# Antibody substitutions against the chaperone NapD

The target is the chaperone NapD from Chromatiales.

Target sequence: MDASTRAAVLKGPGAGQLHVASVIVHCRPEKLQSLKAWLIEQEGVEIPVSSPEGKLVVVSESDSERAIADLMQMIGDRPGVLNTAMVYHEIIDNEDDSP

Starting antibody Fv, with heavy (HC) and light (LC) chains each numbered sequentially: VH: EVKLEESGGGLVQPGGSMKLSCAASGFTLSSIEIDWVRQSPEKGLEWVAEIGPLLSGNAIHYAESVKGRFTVSRDDSKSSVYLQMNSLRAEDTGIYYCSGESLLYWGQGTLVTVSA VL: QVVLTQSPGIMSASPGEKVTITCSASSSVDDMYWFQQKPGTSPKLWIYSVDSLKSGVPARFRGSGSGTSYSLTISRMEAEDAATYYCQQYYYGRSTFGGGTKLEIK

Folding the sequences together gives this model.
């Protein structure tokens, strides 16, 4: 499912790419508040959807595919996280970066 | 960035009614949980009510102290949540906050005074 | 439901003193949260997941505890730390708060 990812497109530094990913996360309900508190501390992360049952949609903007993969691993390692799945990934190239 | 702003507070007599509003920006309101929390010198912070996101069916829950007297509603087209307070009592006096994302974001609060 | 009992209700500390505020839960909880509130402002999340400091919180703050016993500690009191601190627990969309600890500067 394509999460409604109208995230603003920003020109990123570095490699000339902006990565926007949507990740579905399911966690134990009693860990939801701590997971959300941790998530909003992470740079480029928003939580457009969450429920008391412990289901979340997490949107990430980053400058590399590796940063997205690292984030997903960190989410998966948080206490009470049962699973994660990336359901959308958009790569936005910097037009000035012509090889 | 999530921003929340309460309004509608003021002075009301016991037995009266009042409607509070919570205007929200920086997110899609239908996808976020909103809570009402009140504060008084006697009781400190006290959770009052919640309305859940669309995915949870907009489930609504109340603290026992307000059940039957308070009603939470939302109007996603106006990015707003409301707290209708009926049969007000002196002990309902306090600052009422709306809070989002499981108490991670807070508005500035609006004062409700229930006094003869 | 879980009842949180904070101690002390009010305390004063001189600059540089170590401060410890406690929060006891009526039954074991999985996490503990701390909010700071200064007069005329709304509560701010200060510590989450027992011991994680919110961004911008000075490193002199520490959270600790497990089960039914939790603490917020300030290693060296500063004037700006004067505030009311609330512990809070969360379960399945519901929150309960401790009664608060008012911390004053001497």

Every structure and outcome here comes from computation, and none from a binding measurement.

## HC L55M, S102G, L104T and LC G93D

Q: The starting design is our template. HC L55 (CDR-H2) contacts target V49. In CDR-H3, S102 contacts target Q33 and hydrogen-bonds to K36, while L104 rests against K36, A37 and I40. LC G93 (CDR-L3) grazes target P52. True or false: with these substitutions, predicted binding falls below the template's.

A: True, far below. No reliable pose emerges. Trimming both CDR-H3 side chains may loosen the hold on the target's helix, but no substitution is tested alone.

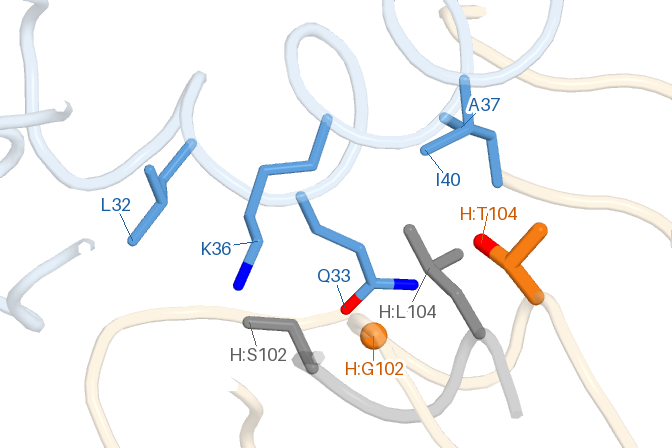
HC L104T and S102G by target L32, Q33, K36, A37 and I40, with old side chains gray, new ones orange and target residues blue. Only one of the repeated predictions is pictured each time, with dashes for its possible hydrogen bonds; a bond that most other predictions lack is treated as absent in the text.

## HC L104W and LC Y92I

Q: HC L104 lies on target K36, A37 and I40, and LC Y92 (CDR-L3) on target P29. Do these substitutions affect binding?

A: They seem to: predicted binding weakens greatly, and the model cannot place the antibody confidently. Tryptophan may be too bulky here, though LC Y92I could also contribute.

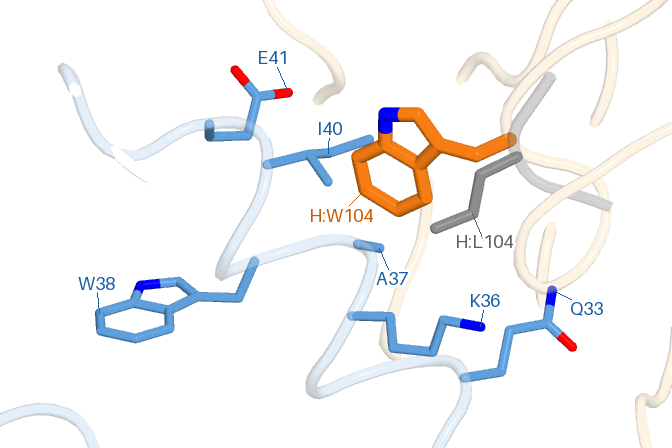
HC L104W, overlaid on the template's pose, near target K36, A37 and I40.

## LC Y48M and Y90R

Q: Framework residue LC Y48 covers target A37, W38 and E41, and LC Y90 (CDR-L3) covers target L32 and Q33. Would you keep this candidate or drop it?

A: Drop it; predicted binding suffers badly, with no dependable pose. Both rings probably supply broad surfaces against the helix that flexible side chains replace poorly.

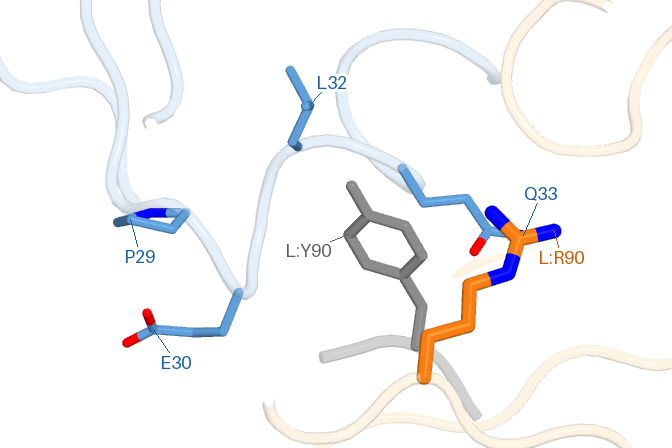
LC Y90R, overlaid on the template's pose, near target L32 and Q33.

## HC L104V and LC Y92L

Q: Again HC L104 starts on target K36, A37 and I40, and LC Y92 on target P29. How does this pair change binding?

A: It erodes predicted binding. LC L92 keeps target P29, and HC V104 keeps A37 and I40. However, the valine misses target K36, and HC S102 loses its hydrogen bond there. Weaker engagement of that lysine may be the cost.

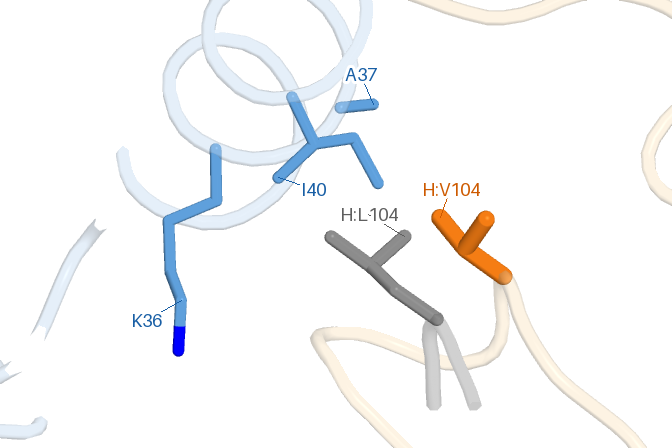
HC L104V beside target K36, A37 and I40.

## LC Y48G and S49R

Q: LC Y48 lies against target A37, W38 and E41, while LC S49 (CDR-L2) brushes target S34 and R78. How would you characterise the impact on the bound state?

A: The modelled bound state is severely destabilised, leaving no trustworthy pose. Glycine removes the ring, and arginine brings positive charge near target R78. Either could be responsible.

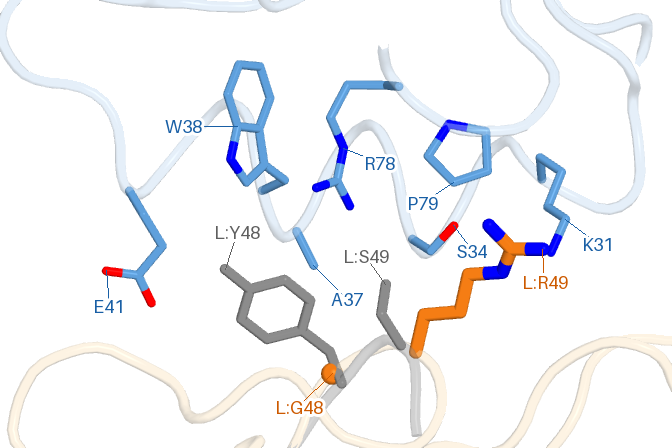
LC Y48G and S49R, overlaid on the template's pose, near target S34, W38 and R78.

## LC S52E

Q: LC S52 (CDR-L2) makes no steady contact with the target. What happens to binding if we go with glutamate?

A: It is predicted to improve, and this candidate becomes the template. LC E52 forms a salt bridge with R78 in a target loop. The longer, acidic side chain apparently reaches a charge that serine leaves unused.

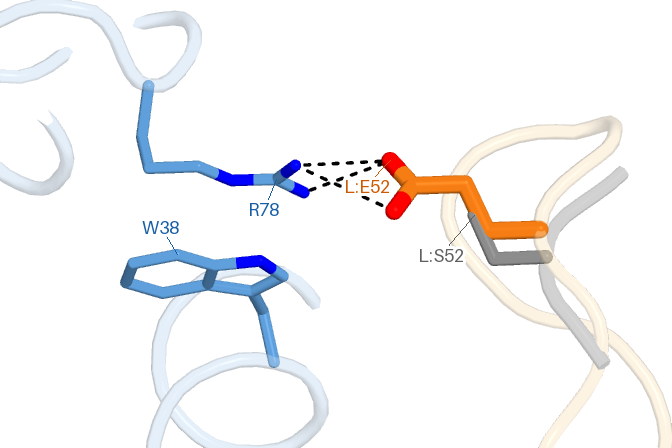
LC S52E with target W38 and R78.

## HC L104P

Q: HC L104 spans target K36, A37 and I40. True or false: with proline here, the antibody no longer binds as well as the template.

A: True, it is predicted to bind less well. Proline retains only target I40, and a new backbone hydrogen bond from LC S49 to target S34 does not compensate. The compact ring probably covers too little helix, and may also constrain the loop.

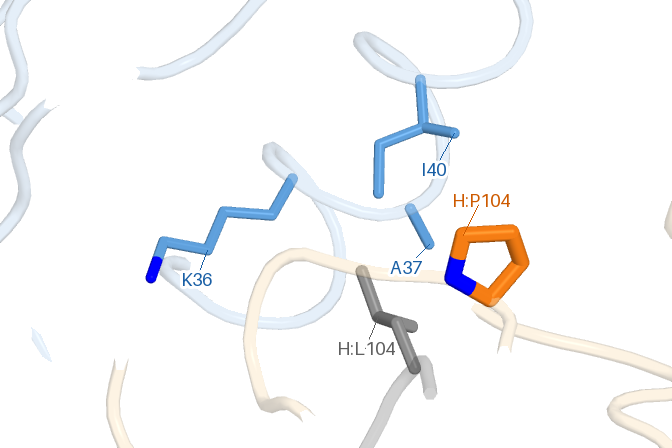
HC L104P beside target K36, A37 and I40.

## HC S31Y and LC Q88N

Q: HC S31 (CDR-H1) sits against target P48, and LC Q88 (CDR-L3) hydrogen-bonds to target Q33. Tell me whether these substitutions affect binding.

A: They seem to: computed binding weakens, so the template stands. HC Y31 shifts to target V49, and CDR-H2 gains contact with target P52. LC N88, a carbon shorter than glutamine, barely reaches target Q33, and that lost hydrogen bond may outweigh the gains.

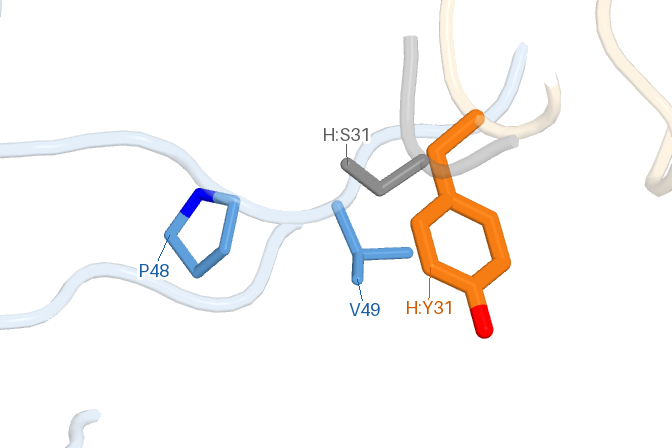
HC S31Y with target P48 and V49.

## HC E33D and LC Y92L

Q: HC E33 (CDR-H1) has no steady target partner, while LC Y92 now touches target P29, P52 and E53. Keep this candidate or drop it?

A: Keep it; predicted binding improves, and both substitutions enter the template. HC D33 forms a salt bridge with target K36, and LC L92 retains target P29 and E53. The shorter acid may position its charge better, although the pair's effects are not separated.

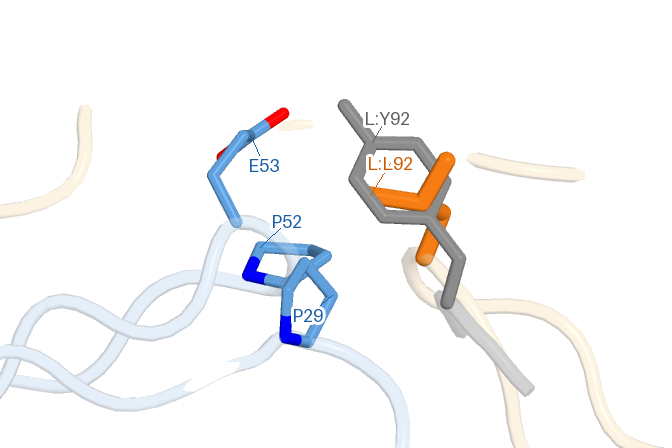
LC Y92L with target P29, P52 and E53.

## HC L104M and LC S49E, S55Q, Y91R

Q: HC L104 contacts target K36, A37 and I40. The backbones of LC S49 and S55 (CDR-L2) hydrogen-bond to target S34 and E41, respectively, and LC Y91 (CDR-L3) rests on target P29 and E30. Briefly, how does binding change?

A: Predicted binding erodes sharply. LC E49 gains a salt bridge to target R78, but LC E52 loses its own, suggesting a mere exchange. LC Q55 keeps the backbone bond, HC M104 misses target K36, and LC R91 finds no steady partner. Losing the tyrosine's packing is one plausible cause.

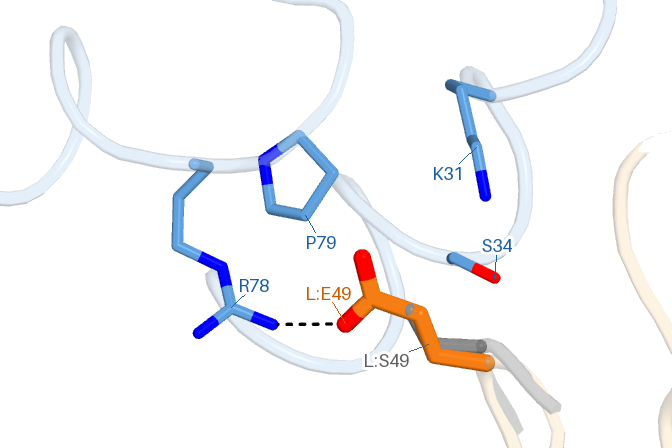
LC S49E with target K31, S34, R78 and P79.

## HC S31F and LC D30N

Q: HC S31 touches target P48. LC D30 (CDR-L1) forms a salt bridge with target R28, lies against the like-charged E30, and bonds through its backbone to K31. How does the bound state respond?

A: It is destabilised in the model, so neither substitution stays. HC F31 still touches target P48. LC N30 keeps E30 and K31 but loses R28. That attraction may be worth more than relief from the nearby negative charge, though the phenylalanine could also hurt.

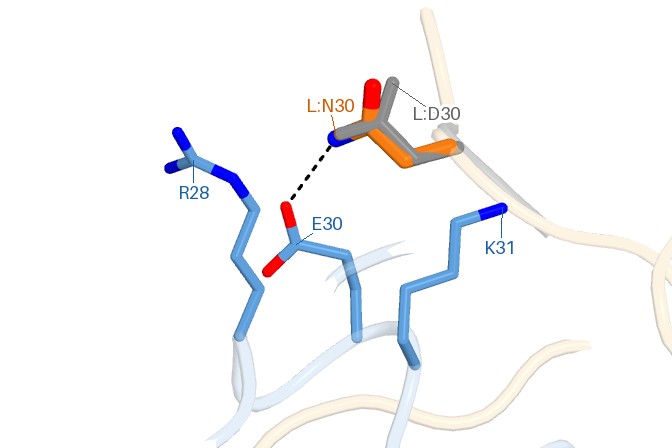
LC D30N with target R28, E30 and K31.

## HC E101P and LC G93K

Q: HC E101 (CDR-H3) lies against target K36 and forms a salt bridge with it, while LC G93 skims target P52. What happens if we make these substitutions?

A: Predicted binding gets weaker. HC P101 contacts target I40 instead, and LC K93 settles on target P52. Proline removes a charge and restricts the backbone, which may explain why other HC contacts, to target Q33, P48 and S51, also disappear.

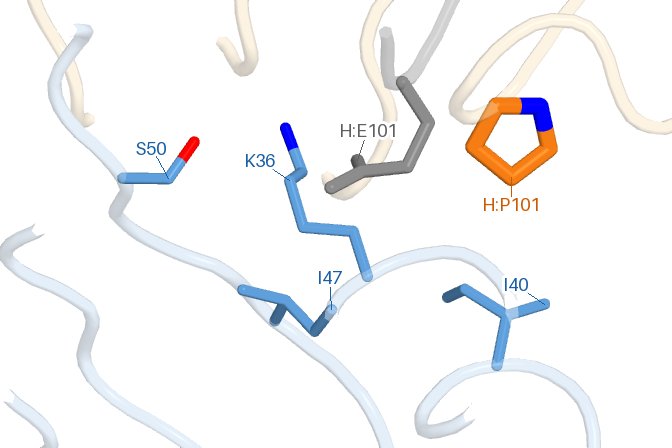
HC E101P with target K36, I40, I47 and S50.

## HC S31N

Q: HC S31 rests on target P48. True or false: with asparagine here, the antibody binds less well than the template.

A: False; it is predicted to bind about as well, and the template is unchanged. HC N31 only brushes target P48 and V49, suggesting that serine's contact contributes little.

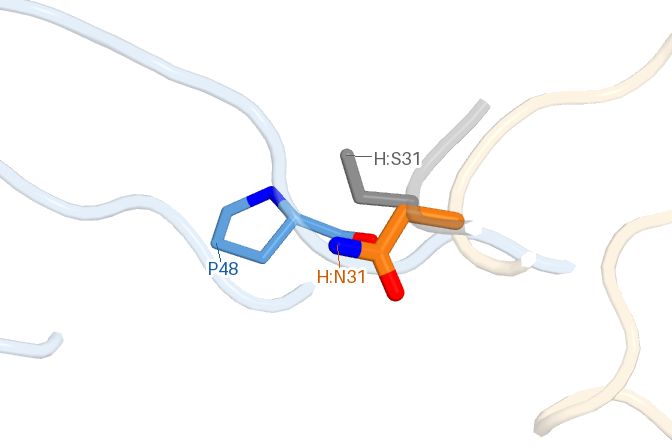
HC S31N beside target P48.

## HC L55R and LC Q88K, Y91R, G93R

Q: HC L55 touches target V49. LC Q88 hydrogen-bonds to target Q33, LC Y91 covers target P29 and E30, and LC G93 grazes target P52. Does making them all basic affect binding?

A: It seems to: predicted binding weakens greatly. HC R55 and LC K88 preserve their contacts, and LC R93 gains a salt bridge with target E53. But LC R91 barely meets target E30, while LC Y90 loses target L32 and LC L92 loses P29. Added charge apparently cannot replace close packing by CDR-L3.

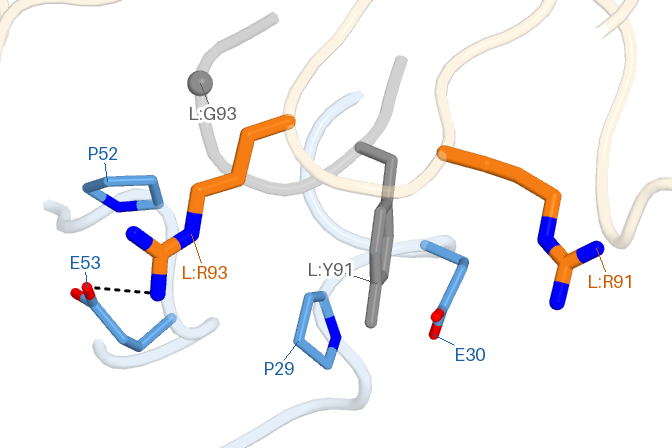
LC G93R and Y91R with target P29, E30, P52 and E53.

## HC G52L, P53T, L104V and LC K54R

Q: In CDR-H2, HC G52 has no steady contact and P53 skims target S50. HC L104 covers target K36, A37 and I40, and LC K54 (CDR-L2) forms a salt bridge with target E41. Would you keep or drop this candidate?

A: Keep it; predicted binding improves, giving a new template. HC L52 packs against target P52, and HC T53 hydrogen-bonds to the backbone of target P48, which proline cannot do. These gains plausibly offset LC R54 barely reaching target E41 and HC V104 retaining only A37 and I40. Valine may also be easier to accept now that HC D33 holds target K36.

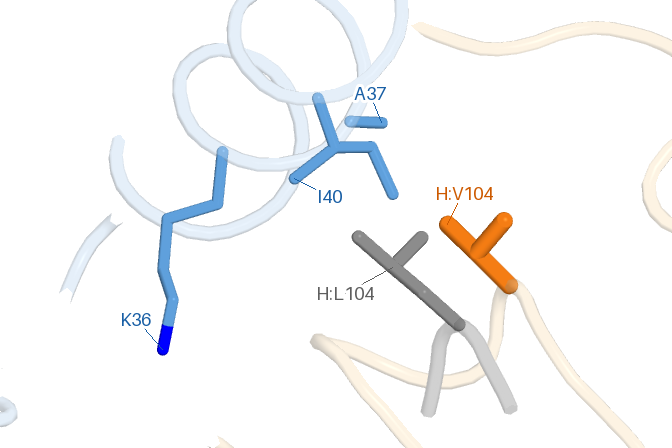
HC L104V beside target K36, A37 and I40.

## HC S31N, T53M, V104Y and LC Y48W

Q: HC S31 brushes target I47 and P48, HC T53 bonds to the P48 backbone, and HC V104 contacts target A37 and I40. LC Y48 covers target S34, A37 and W38. In short, what do these substitutions do to binding?

A: They erode predicted binding substantially. HC N31 stays marginal, and HC M53 trades the hydrogen bond for contact with target V49. HC Y104 and LC W48 both reach target E41, the tyrosine hydrogen-bonding to it, while LC S55 loses a bond there. The larger rings may crowd the helix.

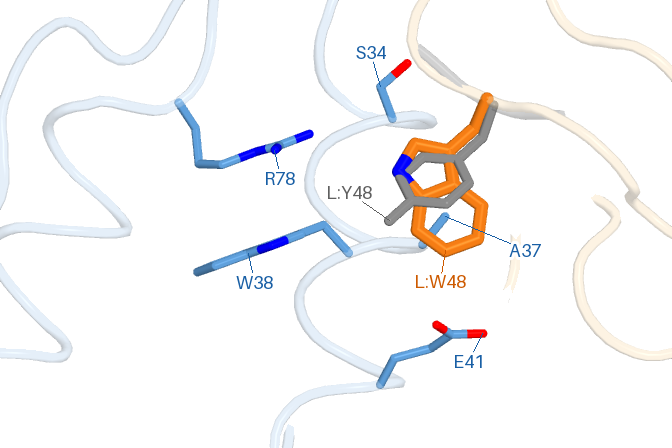
LC Y48W with target S34, A37, W38, E41 and R78.

## HC S31N, S102A and LC Y33S, V50I

Q: HC S31 brushes target I47 and P48, and HC S102 touches target Q33. LC Y33 (CDR-L1) covers target Q33, S34 and A37 and bonds to the Q33 backbone. LC V50 (CDR-L2) has no steady partner. How would you describe the effect on the bound state?

A: The modelled bound state is stabilised, and all these substitutions join the template. HC A102 contacts target Q33 and K36, and LC D31 gains packing against target K31. HC N31, LC S33 and LC I50 only graze the target. Alanine may suit the lysine's hydrocarbon stem, but the contacts do not explain why giving up the tyrosine is tolerated.

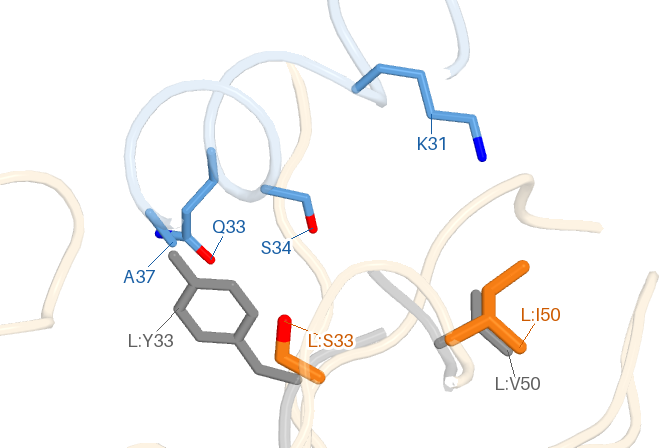
LC Y33S and V50I with target K31, Q33, S34 and A37.

## HC D33Y and LC D31R

Q: HC D33 forms a salt bridge with target K36 and a hydrogen bond with S50. LC D31 (CDR-L1) lies against target K31 and hydrogen-bonds to S34. What happens if we replace both acids?

A: Predicted binding gets far weaker, with no credible pose, so the template stays. Tyrosine cannot form the salt bridge, and arginine puts positive charge beside target K31. Either could disrupt binding.

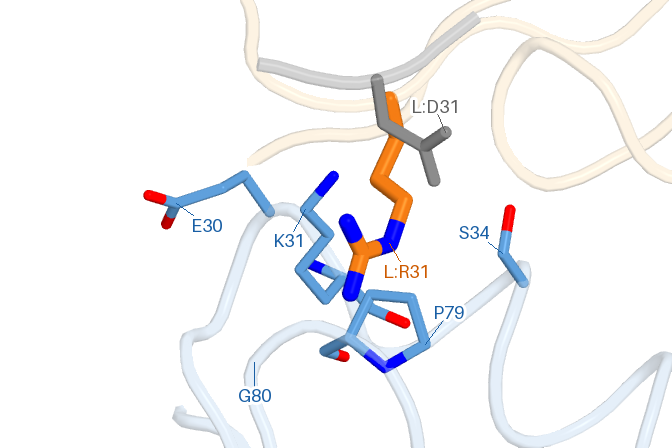
LC D31R, overlaid on the template's pose, near target E30, K31 and S34.

## The best design and what NapD asks of a binder

The best design carries HC S31N, E33D, G52L, P53T, S102A and L104V, with LC Y33S, V50I, S52E, K54R and Y92L. It is predicted to bind far better than the starting design, with a confidently modelled interface.

Final sequence: VH: EVKLEESGGGLVQPGGSMKLSCAASGFTLSNIDIDWVRQSPEKGLEWVAEILTLLSGNAIHYAESVKGRFTVSRDDSKSSVYLQMNSLRAEDTGIYYCSGEALVYWGQGTLVTVSA VL: QVVLTQSPGIMSASPGEKVTITCSASSSVDDMSWFQQKPGTSPKLWIYSIDELRSGVPARFRGSGSGTSYSLTISRMEAEDAATYYCQQYYLGRSTFGGGTKLEIK

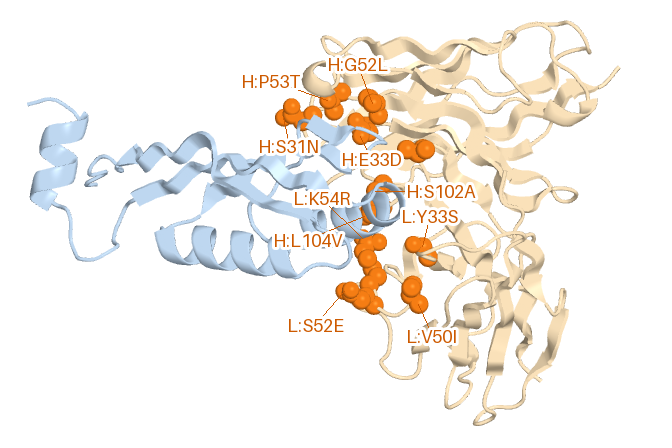
The whole final complex, with the target pale blue, the antibody pale orange and side chains that differ from the start as orange spheres.

The predictions favor acids facing the target's basic residues: HC D33 at K36, LC D30 at R28, LC D31 at K31 and LC E52 at R78. Only the gain from LC S52E is shown in isolation.

Along the target's helix from P29 to E41, they favor tyrosines at LC 48, 90 and 91, leucine at LC 92, a small residue at HC 102, and leucine or, in the right setting, valine at HC 104. LC Q88 and S55 supply hydrogen bonds to target Q33 and E41. Against target P48 to P52, the favored CDR-H2 combines leucines at HC 52 and 55 with backbone-binding T53 and S56.

The predictions disfavor proline at HC 104. With less certainty, because the substitutions come in groups, they also disfavor proline at HC 101, aromatic rings at HC 31 or 104, basic residues in CDR-L3, and removal of the acids that pair with the target's charges.